Designing a minibinder against a bacterial DUF177 domain-containing protein

The target is a bacterial DUF177 domain-containing protein, or possibly one domain of it: MLKIAFTKITTKEQYCELAYEGLILKGNLKRKSDNIVLFKANLNGILAHKCDSCGDDININVNENLELILSDGAFKDELGELSDAVEFFDGFIDLSELANSEIQSFKSDYFYCKNCKNNKGE

The starting binder is: SIYRELMAALLELQALRVKMNGVKDPDIIAEPMEIARKIRILKKKIKKGVSEKEGKEILKELEELIIELKALVKKKEKAEAEEAKNN

Computed backbone of the complex, before any changes:
Amino acid sequence: MLKIAFTKITTKEQYCELAYEGLILKGNLKRKSDNIVLFKANLNGILAHKCDSCGDDININVNENLELILSDGAFKDELGELSDAVEFFDGFIDLSELANSEIQSFKSDYFYCKNCKNNKGE
Amino acid sequence: SIYRELMAALLELQALRVKMNGVKDPDIIAEPMEIARKIRILKKKIKKGVSEKEGKEILKELEELIIELKALVKKKEKAEAEEAKNN
Repeated sequence: MLKIAFTKITTKEQYCELAYEGLILKGNLKRKSDNIVLFKANLNGILAHKCDSCGDDININVNENLELILSDGAFKDELGELSDAVEFFDGFIDLSELANSEIQSFKSDYFYCKNCKNNKGE
Repeated sequence: SIYRELMAALLELQALRVKMNGVKDPDIIAEPMEIARKIRILKKKIKKGVSEKEGKEILKELEELIIELKALVKKKEKAEAEEAKNN
């Protein structure tokens, strides 16, 4: 299921999984408060990407453990904190959005093909 | 300091997102979720530590997102005012 209503999440762990762009996102949802659900999950697989130097196609191995705060509406962080919270405004947890968000965060680093790594210093 | 400017921008974006709470129009909802995703990515970069140059680049992105989110808040407020007229 791609979307899960916040109202359906209880204080007991609920398993979910999603295949997204060659990756598998799987884990458990558990309600912490009226507006907060904790998601403990793993994102695993092979992500297609382009070399950040030359643009050639490459594959990146992904195996990331996640602990996300899922917020029903805007999350008010404590002063000075940078909590890892994902906000939804339509009353649903969107697993595809979670996967996409992690992929975008992961892609914010630089990745190079074997050839471009070997040409360093030319 | 660049950190102070980054935190101020994040705080402004948080206040604007609070104004988006309770939006019911599905045509309005999708963009704030995309903006929230971009903010989350930038917060993760800041948390890892950034140089002054990286911080200035992130600050520019946050300022652009503030402009975008202010426009969405106005769109939401306009839609709600029109709905109130039709009651």

All structures and changes in binding described here are computed predictions, not laboratory measurements.

Q: The starting binder is the first parent sequence, meaning the best design so far. Its R17 forms a salt bridge with target E87, which its A36 only grazes. What does R17M+A36Q do?

A: Predicted affinity is about the same, so the parent sequence stays. M17 trades the salt bridge for contact with target F89, while Q36 lies against target V86 and E87 and hydrogen-bonds to the E87 backbone. A loss and a gain may cancel.

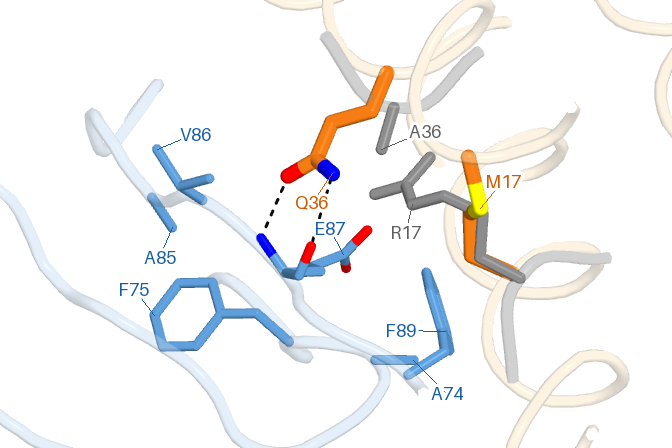
R17M+A36Q near target V86, E87 and F89, with old side chains gray, new ones orange and target residues blue. Here and below, any dashes link polar atoms that lie close in one sampled model; a bond that most other predictions lack is treated as absent in the text.

Q: In the binder's second helix, I46 rests against target L82. How does I46K fare?

A: Predicted affinity is far lower, and the binder cannot be placed reliably. A charged side chain probably suits this leucine-facing position poorly.

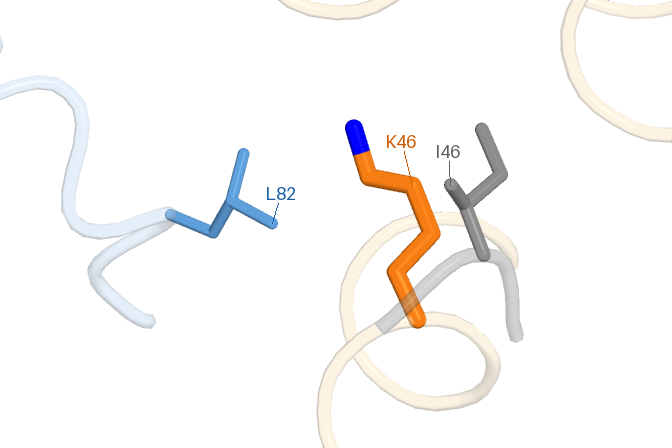
I46K beside target L82.

Q: Binder A36, on the same helix, scarcely reaches target E87. What about A36H?

A: It is predicted to destabilize the complex. H36 meets target V86 and E87 and bonds to the E87 backbone, but hydrogen bonds to target D77 and S105 vanish, as does binder I29's contact with target F89. Fitting the rigid ring may shift the binder.

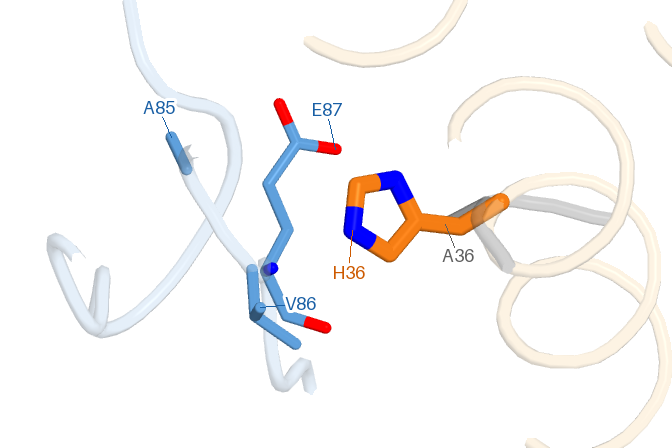
A36H beside target A85, V86 and E87.

Q: Binder M33 leans on the ring of target F88. What follows from M33K?

A: Predicted affinity is lower, with no dependable binding arrangement. Lysine is about as long as methionine, but its charge is probably costly in a hydrophobic contact.

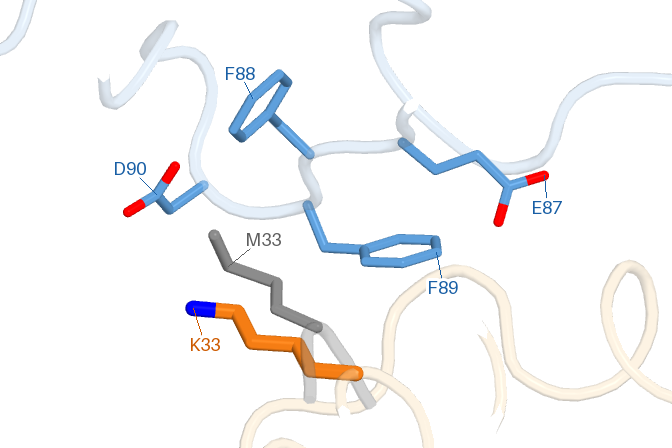
M33K near target E87, F88 and F89.

Q: Binder R17 pairs with target E87, and binder K47 lies against target L82. What does R17H+K47M bring?

A: The pair is predicted to destabilize the complex, and the new contacts are uncertain. Removing positive charge near an acidic surface may matter, but neither replacement can be singled out.

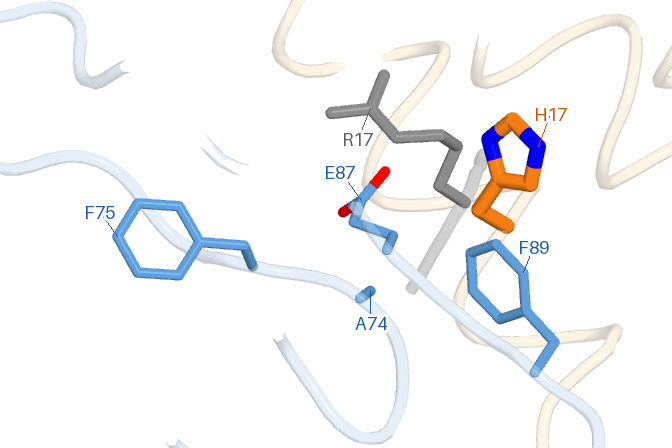
R17H near target E87 and F89.

Q: This round tries R17F+N21K, replacing the partner of target E87 and a binder loop residue that touches target G73 and bonds to the A74 backbone. What happens?

A: Predicted affinity is much lower, and no clear placement emerges. Phenylalanine cannot form a salt bridge, and lysine may be too long for asparagine's backbone bond; either could contribute.

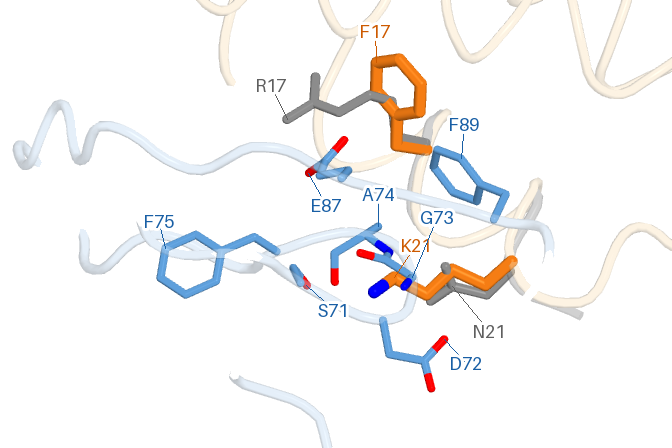
R17F+N21K laid onto the parent sequence's pose, near target G73, A74 and E87.

Q: Binder I29 touches target F89 and D90. Binder R40 forms salt bridges with target D84 and E102, rests on V86 and hydrogen-bonds to S101. How does I29Y+R40N fare?

A: It is predicted to destabilize the complex greatly, leaving the binder's position unresolved. Short, neutral asparagine probably cannot sustain arginine's network, though the tyrosine may also play a part.

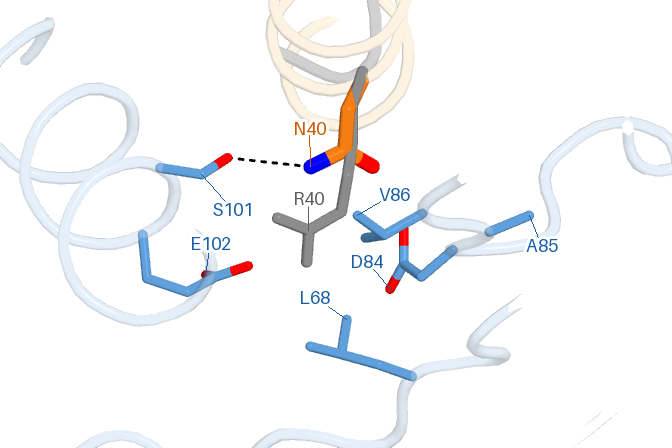
R40N among target D84, V86, S101 and E102.

Q: In the binder's first helix, Q14 touches target K76 and bonds to the D77 backbone. What if it changes along with the arginine bridging target D84 and E102, in Q14N+R40M?

A: Predicted affinity is far lower, again without a trustworthy arrangement. Methionine offers length without charge, which may be insufficient here, and shortening Q14 could add to the loss.

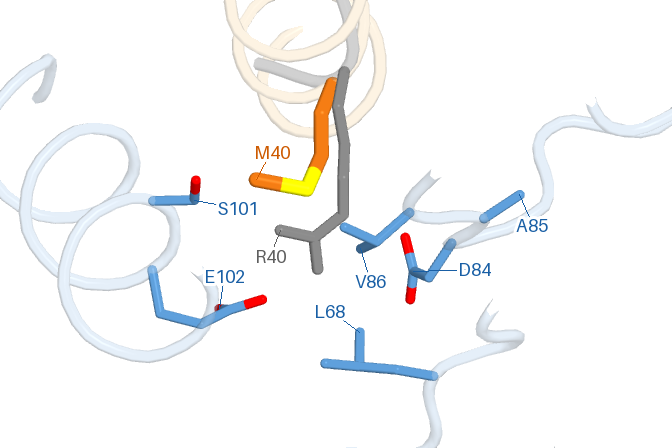
R40M among target D84, V86, S101 and E102.

Q: Binder K44 makes a salt bridge to target E102 and a hydrogen bond to S105. What does K44Y do?

A: Predicted affinity is lower. Y44 only skims target S105 and S108, suggesting that a neutral ring cannot stand in for the flexible, charged lysine.

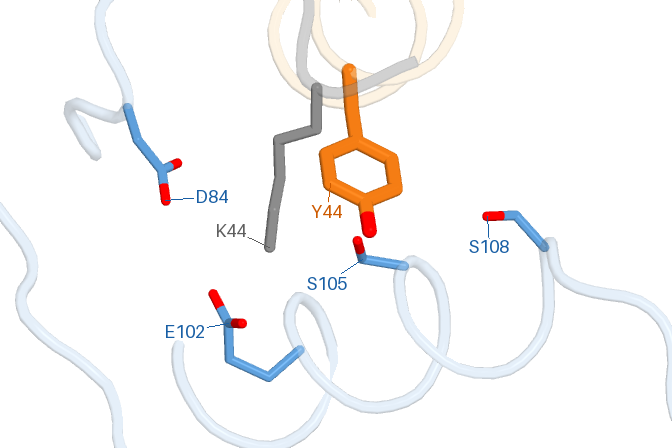
K44Y near target E102, S105 and S108.

Q: Binder N21 sits against target G73 and A74, bonding to the latter's backbone, while binder I29 meets target F89 and D90. What comes of N21Q+I29M?

A: These replacements are predicted to destabilize the complex. Q21 touches target A74 without the hydrogen bond, and M29 keeps only target F89. Similar chemistry apparently does not make up for altered length or shape.

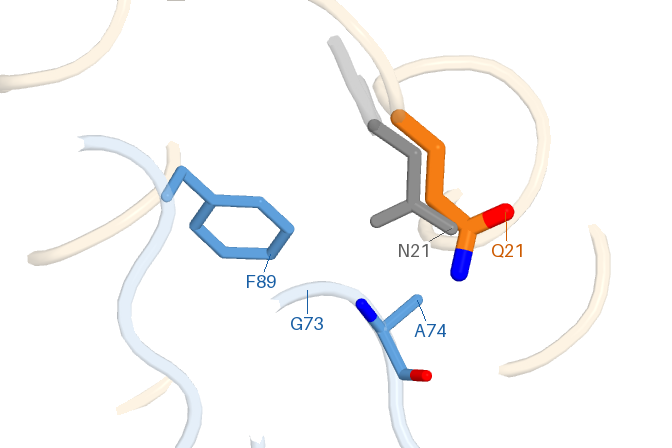
N21Q near target G73 and A74.

Q: In the binder's second helix, P32 brushes target F89 and K45 brushes target S108. What is the effect of P32L+K45H?

A: Predicted affinity is far higher, and this becomes the parent sequence. L32 settles against target F89 and H45 hydrogen-bonds to target S108, although binder N21 leaves target G73. Leucine suits an aromatic neighbor, and removing proline may steady the helix, but each replacement's share is unknown.

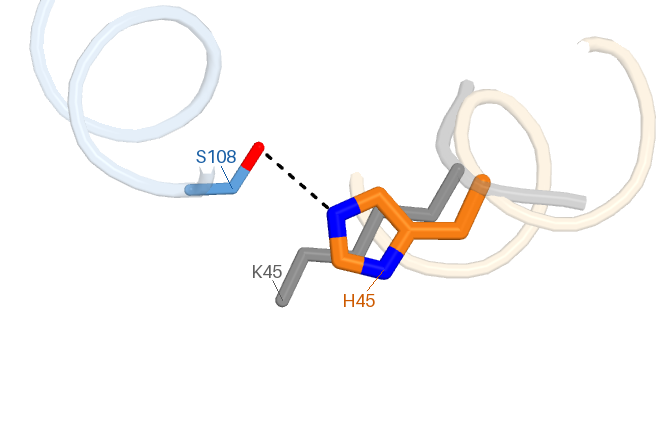
K45H beside target S108.

Q: Binder R40 still engages target D84, V86, S101 and E102, while binder I46 now only grazes target L82. What about R40S+I46L?

A: The pair is predicted to destabilize the complex severely. S40 hardly reaches target A85 and S101, and L46 stays at the edge of target L82. Binder K44 loses its bond to target S105, while binder K47 gains a salt bridge to target D84. Losing arginine's network is the likely cause.

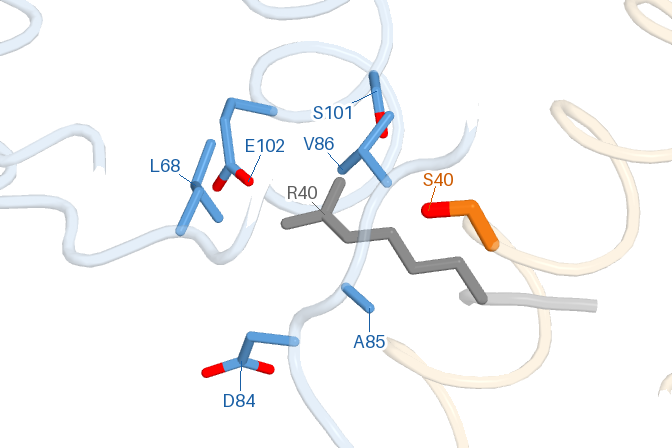
R40S near target D84, A85, S101 and E102.

Q: Binder loop residue V23 lightly touches target F89. How does V23T fare?

A: Predicted affinity is essentially unchanged, and the replacement is not kept. The similarly shaped T23 touches target F89 just as lightly, so its added polarity probably matters little.

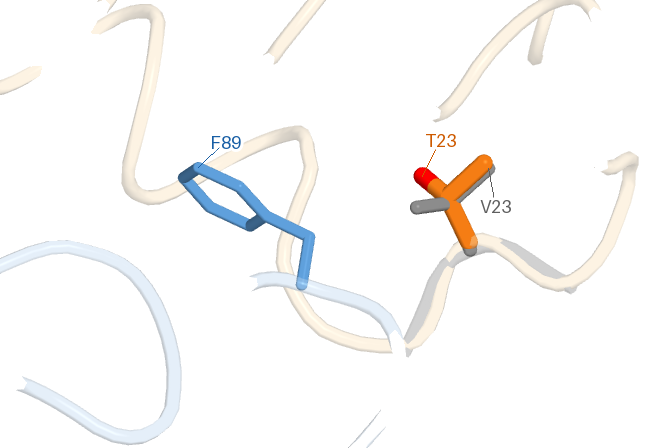
V23T beside target F89.

Q: Binder A36 remains in marginal contact with target E87. What does A36Q do alone?

A: It is predicted to stabilize the complex and joins the parent sequence. Q36 fits against target V86 and E87 and bonds to the E87 backbone. Binder M33 gains target E87 and E97, and binder V23 closes on target F89, though binder I29 leaves target D90. Flexible glutamine may fill this gap more easily than histidine. R17M may have masked the benefit in the first round, although the parent sequence also differs.

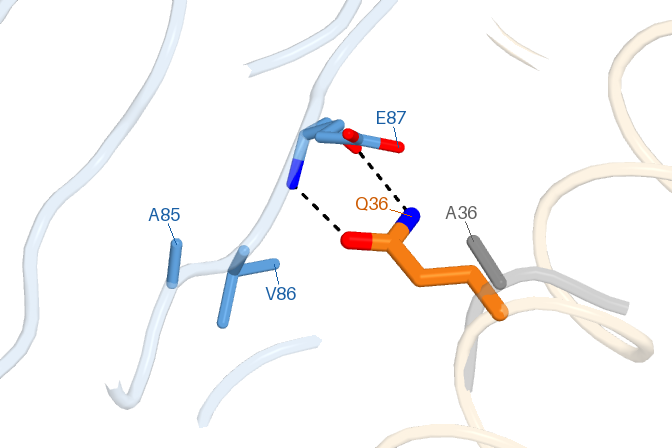
A36Q beside target A85, V86 and E87.

Q: With binder Q36 against target V86 and bonded to the E87 backbone, what does Q36K bring?

A: Predicted affinity is far lower. K36 keeps the backbone bond but loses target V86, while binder M33 loses target E87 and E97 and binder R37 loses target S101. Despite the nearby glutamate, this spot seems to prefer a neutral amide.

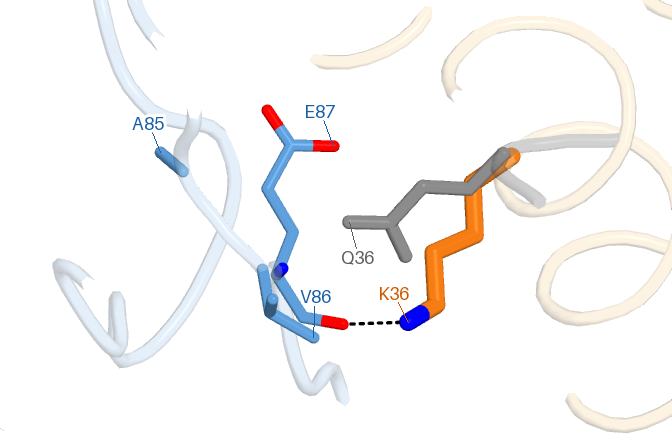
Q36K beside target A85, V86 and E87.

Q: Binder I46 sits at the fringe of target L82. What happens with I46L by itself?

A: Predicted affinity hardly moves, so I46 stays. L46 also just skims target L82, and binder M7 loses contact there. The result points to R40S as the likely source of the drop with R40S+I46L.

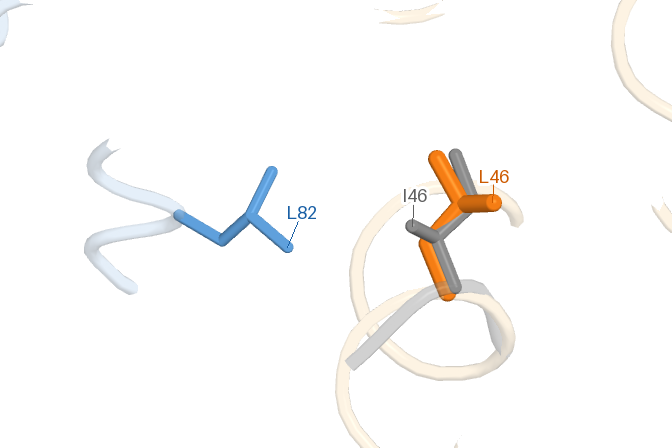
I46L beside target L82.

Q: Binder K43 lies along target L82 and bonds to the S83 backbone. What follows from K43I?

A: Predicted affinity stays about level, and the parent sequence stands. I43 retains target L82 without the hydrogen bond, while binder K47 gains a bond to the L82 backbone, which may compensate.

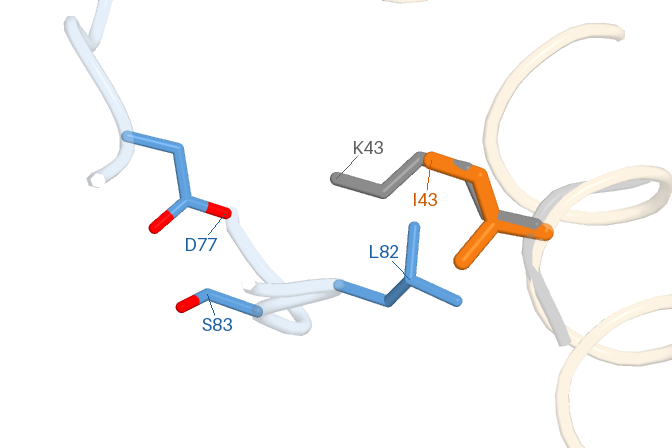
K43I near target D77, L82 and S83.

Q: Binder M33 now nestles among target E87, F88 and E97. How does M33G fare?

A: It is predicted to destabilize the complex greatly. G33 makes no lasting target contact; glycine probably leaves a cavity and may also loosen the helix.

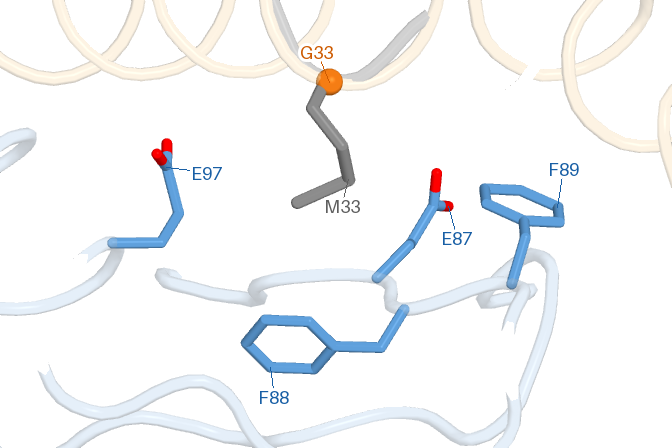
M33G near target E87, F88 and E97.

Q: Binder K47 rests on target L82. What does K47D do?

A: Predicted affinity is much lower. D47 has no consistent target contact, and binder Q14 and K43 lose their bonds to the backbones of target D77 and S83. Aspartate may be both too short and repelled by nearby acids such as target D84.

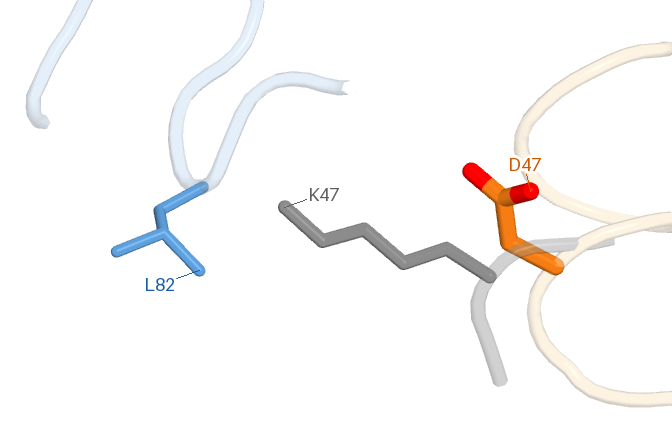
K47D beside target L82.

The best design carries P32L+A36Q+K45H and has far higher predicted affinity than the start: SIYRELMAALLELQALRVKMNGVKDPDIIAELMEIQRKIRILKKHIKKGVSEKEGKEILKELEELIIELKALVKKKEKAEAEEAKNN

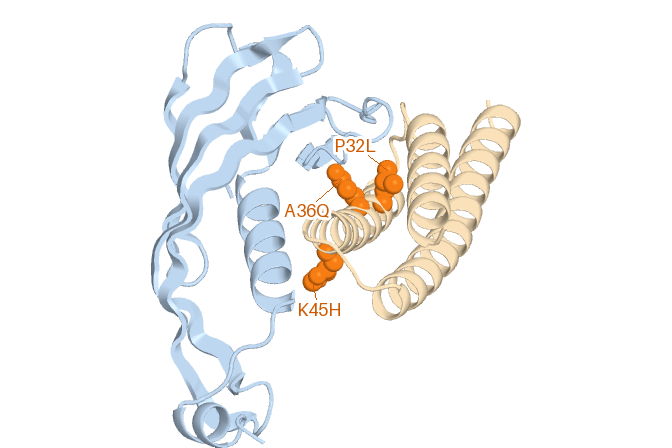
The final complex, with the target pale blue, the binder pale orange and side chains that differ from the start as orange spheres.

The predictions favor a binder whose second helix presents positive charge to the target's acids: R40 and K44 to target D84 and E102, R37 to target E97, and K48 to target D109. R40 looks especially important, though it is only ever replaced alongside another residue. Hydrophobic side chains suit the target's aromatic rings, with binder L32 on F89 and binder M33 on F88. Glutamine at binder position 36 reaches the target E87 backbone, and H45, introduced together with L32, bonds to target S108. From the first helix and the loop, binder Q14 and N21 bond to the backbones of target D77 and A74, while binder R17 pairs with target E87.

The predictions tolerate V23T, K43I and I46L in the binder. They disfavor lysine at positions 33, 36 or 46, histidine at 36, glycine at 33, tyrosine at 44, aspartate at 47, and every tested design that gives up R40. Even against this acidic surface, positive charge appears to help only where the side chain also fits.